The binder covers a mostly helical surface where alanine, valine, leucine and phenylalanine side chains lie among arginines, lysines and glutamines. This surface belongs to the adenylation region of an NAD-dependent DNA ligase from Caudoviricetes.

Target sequence: MNNEEIKTLIRRRRAQMLVHSYLYYHTDDPIITDECWQFWANNLEQLQTENPKCCKIGFYDKEFKDWDGTTGMHLPSNIIIKQKAEQVSRAFHKLKETENYT

Starting design, an 83-residue minibinder: DDDDDKDDDPRILFFPVLDIIIDLLMDPGMSKKEIKSILKTMAKKARKIRKKSPGDDDSTVATIAKLILFLEFLLQDLDADDD

Computed backbone of the complex, before any changes:
Amino acid sequence: MNNEEIKTLIRRRRAQMLVHSYLYYHTDDPIITDECWQFWANNLEQLQTENPKCCKIGFYDKEFKDWDGTTGMHLPSNIIIKQKAEQVSRAFHKLKETENYT
Amino acid sequence: DDDDDKDDDPRILFFPVLDIIIDLLMDPGMSKKEIKSILKTMAKKARKIRKKSPGDDDSTVATIAKLILFLEFLLQDLDADDD
Repeated sequence: MNNEEIKTLIRRRRAQMLVHSYLYYHTDDPIITDECWQFWANNLEQLQTENPKCCKIGFYDKEFKDWDGTTGMHLPSNIIIKQKAEQVSRAFHKLKETENYT
Repeated sequence: DDDDDKDDDPRILFFPVLDIIIDLLMDPGMSKKEIKSILKTMAKKARKIRKKSPGDDDSTVATIAKLILFLEFLLQDLDADDD
């Protein structure tokens, strides 16, 4: 992968960790398992450790600097993250309601 | 060679697409209109895949149907914030 592809992947993983950590810690209603969360957390930690030159992307750079992937408890939970996580959660719950009626 | 999909959990197929959707929603360079357009295109493609694969097992068909419903519910949510 070139540096731009790595930066794109880091952004995607940071977005995943922000949304899923918000749902776990602030709503107590995650949509992925702890194992799945830890898999993506390890992947992001490894990407950032192996590619330090790709970690300054203008997307939560400070919050993920030296993040070791062991917990999402101290990741940010601003209004943008809340809004987007809750959108995903609402759509996921409507899907789950559909499954339960069949 | 990488045909190791023996007892695939339908959630496994769903979650790679969920990752892309989260990335899209969190992208500060994307307008709501652009997000809606991409989600509609994803739903259209998912409907085509479902029609093209009538011989797929029930697990695969169910996963695609779940993805379509999720995209429709997300689009409804985005439209509710609209104006």

All structures and binding changes here are computed predictions, untested by experiment. Each round makes replacements in the current lead, initially the starting design, and is judged against it.

## Round 1

Binder F14 touches target F92, L25 meets K84, and F70 rests against A91 and F92. What happens to binding with F to Y at position 14, L to Y at 25 and F to L at 70?

Result: Predicted binding drops sharply. The binder shifts, Y14 moves to target W40, Y25 adds Q87, and L70 keeps only A91. Losing aromatic contact with target F92 may contribute.

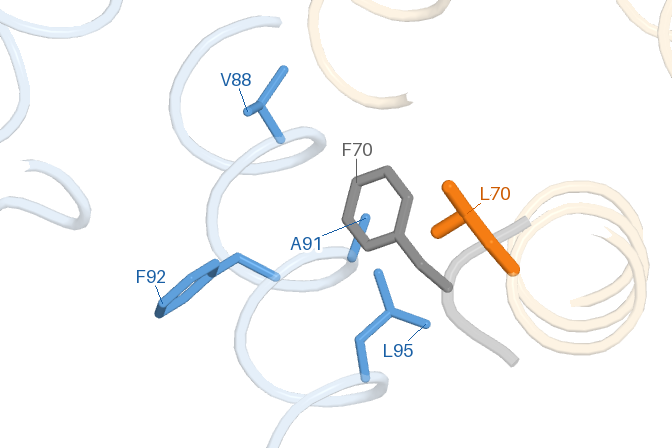
F to L at position 70 near target A91 and F92, with the old side chain gray, the new one orange and target residues blue. Only one of the repeated predictions is pictured each time, with dashes for its possible hydrogen bonds; the discussion ignores those that don't recur across predictions.

## Round 2

Binder I22 contacts target A15, V19 and H20, while F73 covers A91, K94 and L95. Would you expect I to V at position 22 and F to V at 73 to loosen the hold?

Result: Yes, the modelled hold loosens greatly. V22 loses target H20 and V73 loses L95, suggesting that valine is too short.

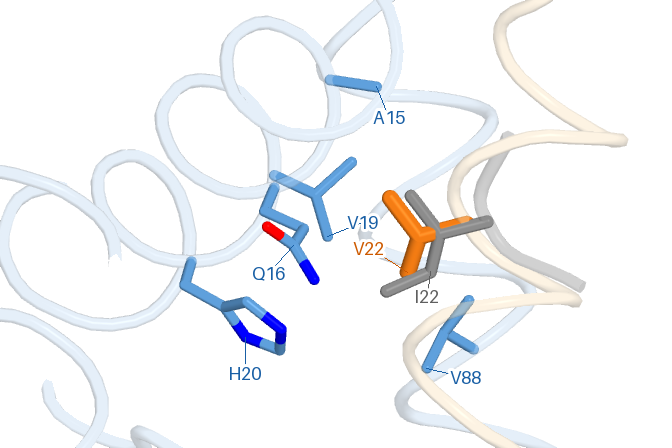
I to V at position 22, near target A15, V19 and H20.

## Round 3

Binder I35, on helix 2, has no steady contact; K66, on helix 3, touches target L95 and pairs with E99. Do I to E at position 35 and K to R at 66 make a weaker or stronger partner?

Result: Stronger, by prediction, and this becomes the current lead. E35 forms a salt bridge with target K84, while R66 keeps lysine's partners. The added charge pair plausibly helps, though neither replacement is tested alone.

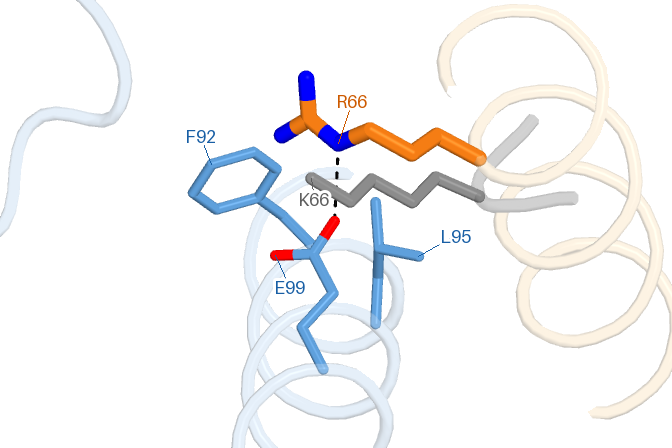
K to R at position 66, near target L95 and E99.

## Round 4

Binder F14 now contacts target F92 and L95, and L25 grazes K84 and V88. Are F to V at position 14 and L to Y at 25 expected to increase affinity?

Result: No; a large decrease is expected. The binder shifts, V14 meets target W40, and Y25 lies against K84 and V88, with a backbone hydrogen bond to K84. Either the missing phenylalanine or the bulky tyrosine could drive the shift.

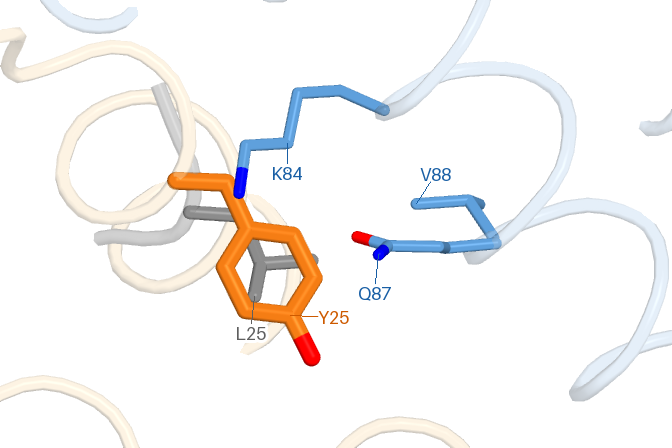
L to Y at position 25, near target K84, Q87 and V88.

## Round 5

Binder I22 nestles against target A15, V19 and V88, and D77 pairs with R90. Is I to Y at position 22, with D to W at 77, harmful or helpful?

Result: Very harmful, the prediction suggests. The binder cannot be placed reliably, so crowding by the large rings is only a guess.

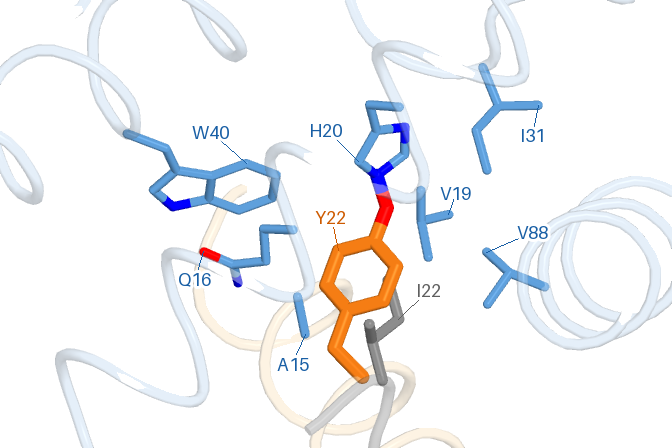
I to Y at position 22, with target A15, V19 and V88.

## Round 6

Binder I22 touches target A15, V19 and V88; F73 covers A91, K94 and L95. Do I to L at position 22 and F to Y at 73 reduce binding?

Result: Yes, computed binding falls steeply. Y73 adds a hydrogen bond to target T98, but L22 loses V88 and binder F14 loses target F92. Small shape changes may disturb packing farther away.

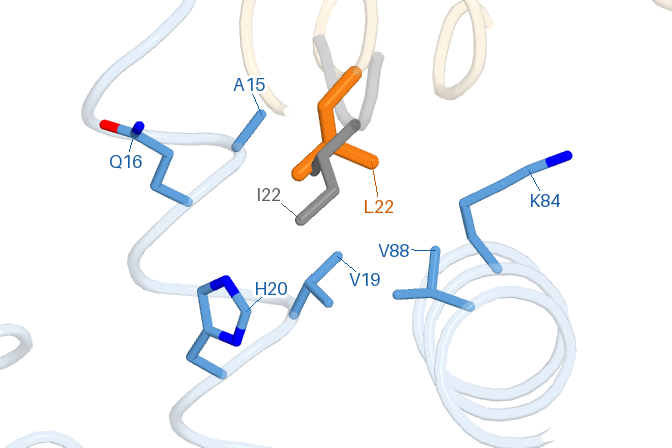
I to L at position 22, near target A15, V19 and V88.

## Round 7

Binder D19 hydrogen-bonds to target Q16 and H20, I22 touches A15, V19 and V88, and D77 pairs with R90. What happens with D to E at position 19, I to V at 22 and D to E at 77?

Result: Predicted binding decreases greatly. E19 reaches target R13 and W40, V22 trades A15 and V88 for Q16, and E77 adds a salt bridge to K94. Disturbed packing along binder helix 1 may outweigh the new contacts.

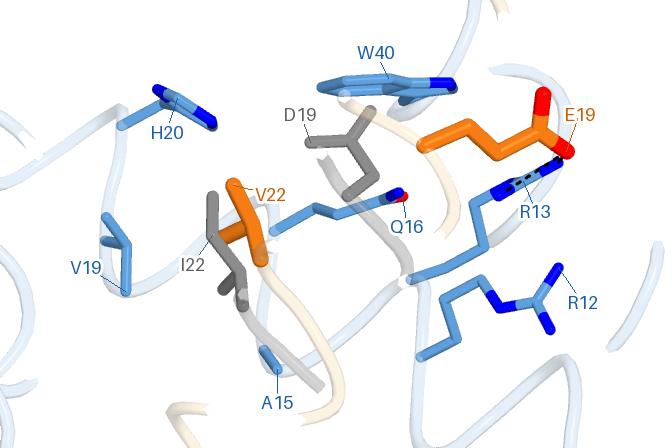
D to E at position 19 and I to V at 22, near target R13, Q16 and V19.

## Round 8

Binder L13 has no steady partner, F15 contacts target I32 and F92, and L74 meets Q87 and A91. Would L to M at position 13, F to L at 15 and L to V at 74 loosen the hold?

Result: Yes, the modelled hold loosens. M13 finds no partner, L15 only brushes target I32 and C36, and V74 scarcely reaches Q87 and A91. The smaller side chains probably leave gaps.

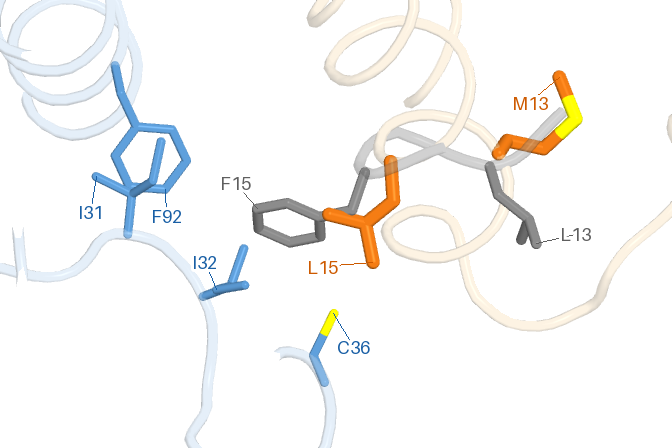
F to L at position 15 and L to M at 13, with target I32, C36 and F92.

## Round 9

Binder E35 pairs with target K84, R66 with E99, and F70 touches A91 and F92. Do E to L at position 35, R to L at 66 and F to Q at 70 make a weaker or stronger partner?

Result: Much weaker, by prediction, with no dependable bound arrangement. Removing charge pairs while making a nonpolar contact polar is a plausible cause.

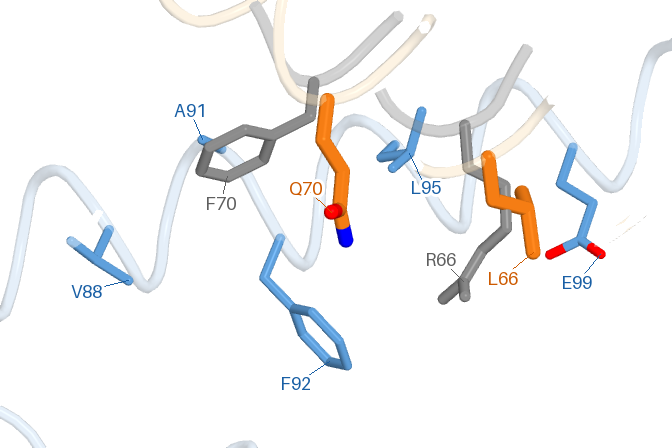
F to Q at position 70 and R to L at 66, with target A91, F92 and E99.

## Round 10

Binder I22 contacts target A15, V19 and V88, E35 pairs with K84, and Q76 grazes K94. Should I to K at position 22, E to L at 35 and Q to S at 76 increase affinity?

Result: No; a large decrease is expected. The binder's placement is uncertain, but burying lysine's charge among nonpolar residues would likely be costly.

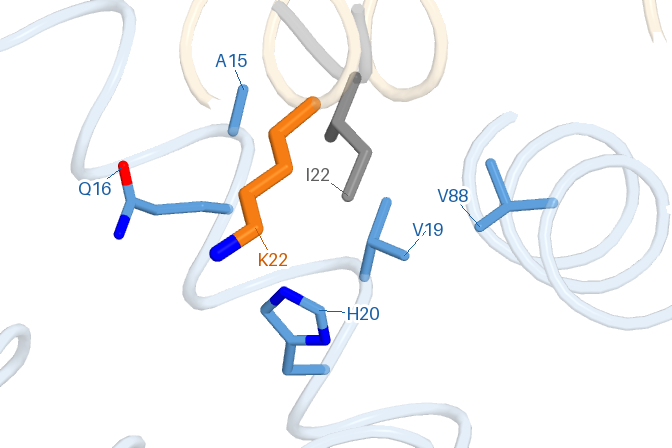
I to K at position 22, overlaid on the earlier design's pose, near target A15, V19 and V88.

## Round 11

Binder D23 pairs with target R11 and R12, F73 covers A91, K94 and L95, and D77 pairs with R90. Are D to Q at position 23, F to Y at 73 and D to E at 77 harmful or helpful?

Result: Harmful together, as computed. Y73 hydrogen-bonds to target T98 and E77 adds K94, but neutral Q23 loses the arginines. That loss may outweigh the gains.

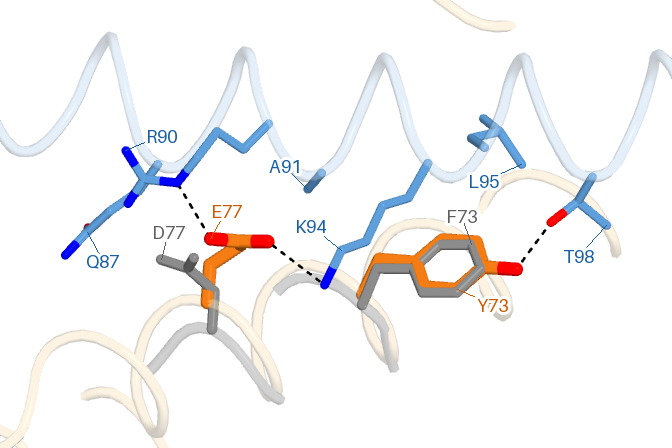
F to Y at position 73 and D to E at 77, near target R90, K94 and T98.

## Round 12

Binder D19 bonds to target Q16 and H20, M26 sits among A15, L18, V19, F59 and K84, and R66 pairs with E99. Do D to V at position 19, M to L at 26 and R to H at 66 reduce binding?

Result: Yes, predicted binding falls sharply. The binder shifts and its V19 has no steady partner; L26 moves to target Q16, V19 and V88, and H66 to T98. Lost polar contacts and a poorer fit for branched leucine may both matter.

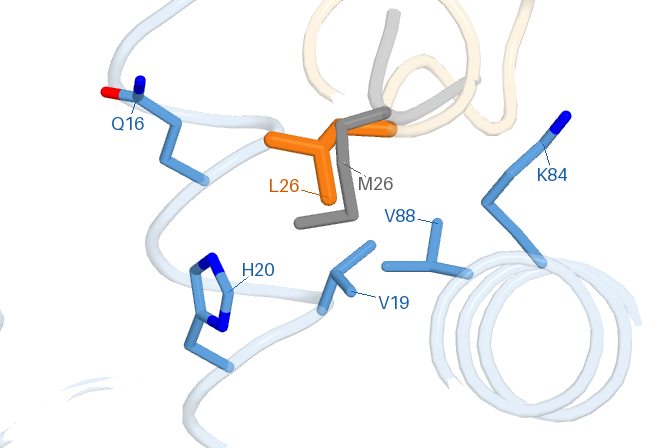
M to L at position 26, with the old binder overlaid on the new pose, near target Q16, V19 and V88.

## Round 13

Binder D77 pairs with target R90, while L78 and D81 skim Q87. What happens with D to E at position 77, L to I at 78 and D to T at 81?

Result: Predicted binding increases, making this the current lead. E77 forms salt bridges with target R90 and K94 and lies against Q87 and A91. T81 touches target Q83 and hydrogen-bonds to Q87, which I78 still skims. These additions probably help together; E77 also appears in losing combinations and cannot take sole credit.

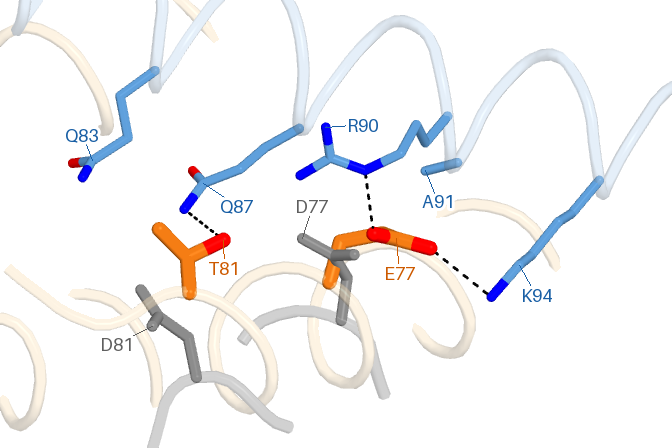
D to E at position 77 and D to T at 81, near target Q83, Q87, R90 and K94.

## Round 14

Binder D23 pairs with target R11 and R12, F73 covers A91, K94 and L95, and L74 meets Q87 and A91. Would D to E at position 23, F to W at 73 and L to E at 74 loosen the hold?

Result: Yes, the modelled hold loosens greatly, and no reliable complex emerges. Extra bulk and charge beside target A91 could be responsible.

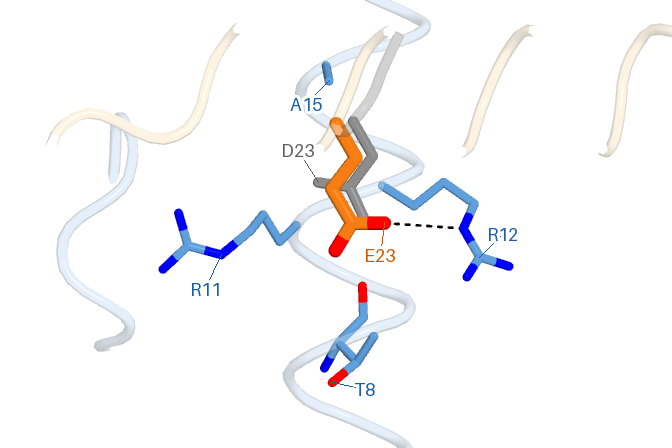
D to E at position 23, with target R11 and R12.

## Round 15

Binder F15 touches target I32, F70 meets A91 and F92, and E77 pairs with R90 and K94. Do F to Y at position 15, F to L at 70 and E to I at 77 make a weaker or stronger partner?

Result: Far weaker, by prediction. Y15 adds target C36 and W40, and L70 keeps its partners. I77 retains packing but cannot form salt bridges, a likely part of the cost.

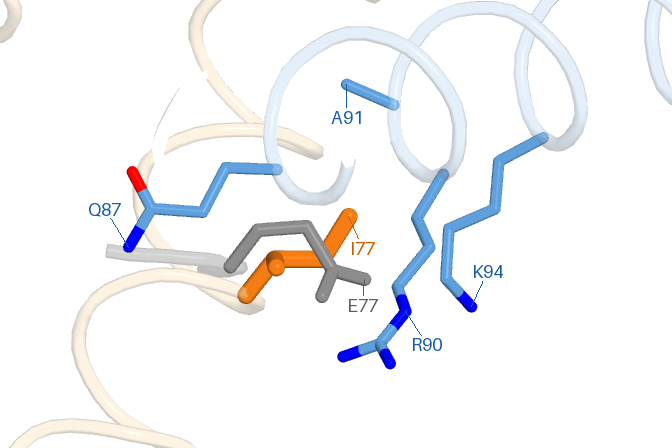
E to I at position 77, near target R90 and K94.

## Round 16

Binder D8, in a loop, has no steady contact, and D19 hydrogen-bonds to target Q16. Are D to R at position 8 and D to E at 19 expected to increase affinity?

Result: No; a decrease is expected. E19 pairs with target R13 and touches R12, Q16 and W40, but the hydrogen bond goes, and binder F15 loses target I32. These mixed changes do not clearly explain the decline.

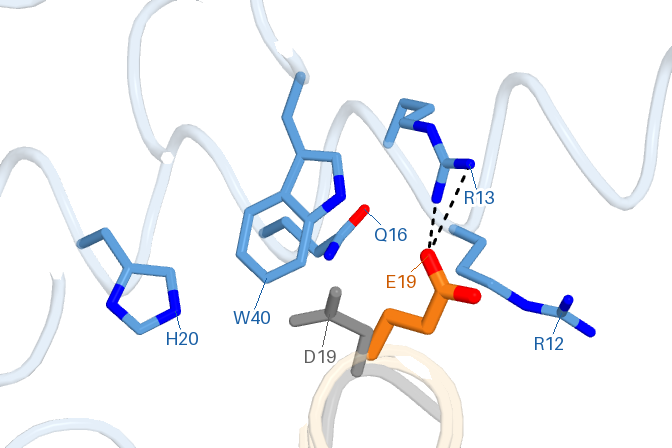
D to E at position 19, near target R12, R13, Q16 and W40.

## Round 17

Binder E35 pairs with target K84, and L74 rests against Q87 and A91. Are E to S at position 35 and L to N at 74 harmful or helpful?

Result: Very harmful, as computed. S35 loses the salt bridge, N74 only grazes target V88 and A91, and binder T81 loses its bond to Q87. Poorer charge pairing and packing probably both contribute.

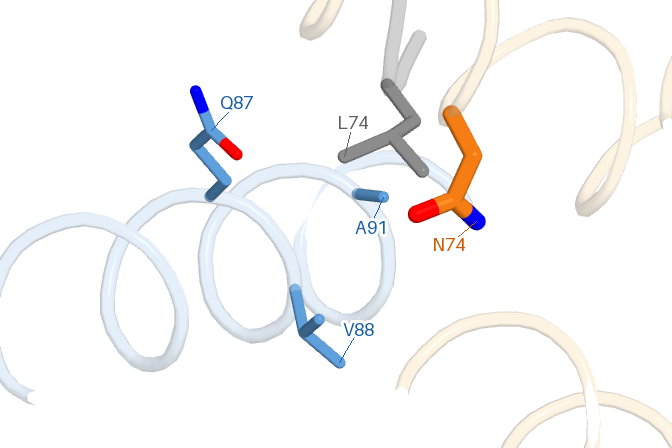
L to N at position 74, near target Q87, V88 and A91.

## What the predictions favor

The best design comes from round 13 and carries E35, R66, E77, I78 and T81.

Final sequence: DDDDDKDDDPRILFFPVLDIIIDLLMDPGMSKKEEKSILKTMAKKARKIRKKSPGDDDSTVATIARLILFLEFLLQEIDATDD

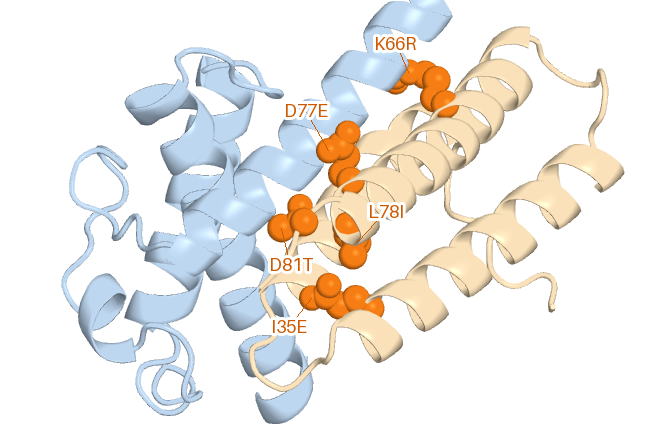
The final complex, with the target pale blue, the binder pale orange and side chains that differ from the start as orange spheres.

The predictions favor keeping the binder's nonpolar contacts. On helix 1, I22 and flexible M26 fit around target A15 and V19, F14 meets target F92 and L95, and F15 meets I32. On helix 3, binder L69, F70, F73 and L74 cover the target surface around A91 and L95.

Around that core, they favor complementary polar side chains: binder D23 for target R11 and R12, E35 for K84, E77 for R90 and K94, and R66 for E99. Binder D19 and T81 supply hydrogen bonds to target Q16 and Q87, respectively.

They disfavor shrinking the phenylalanines, reshaping binder I22, lengthening D19, putting tyrosine at position 25, making core positions polar and removing salt bridges. Because every round combines replacements, these are patterns across designs, and the effect of any single replacement remains an inference.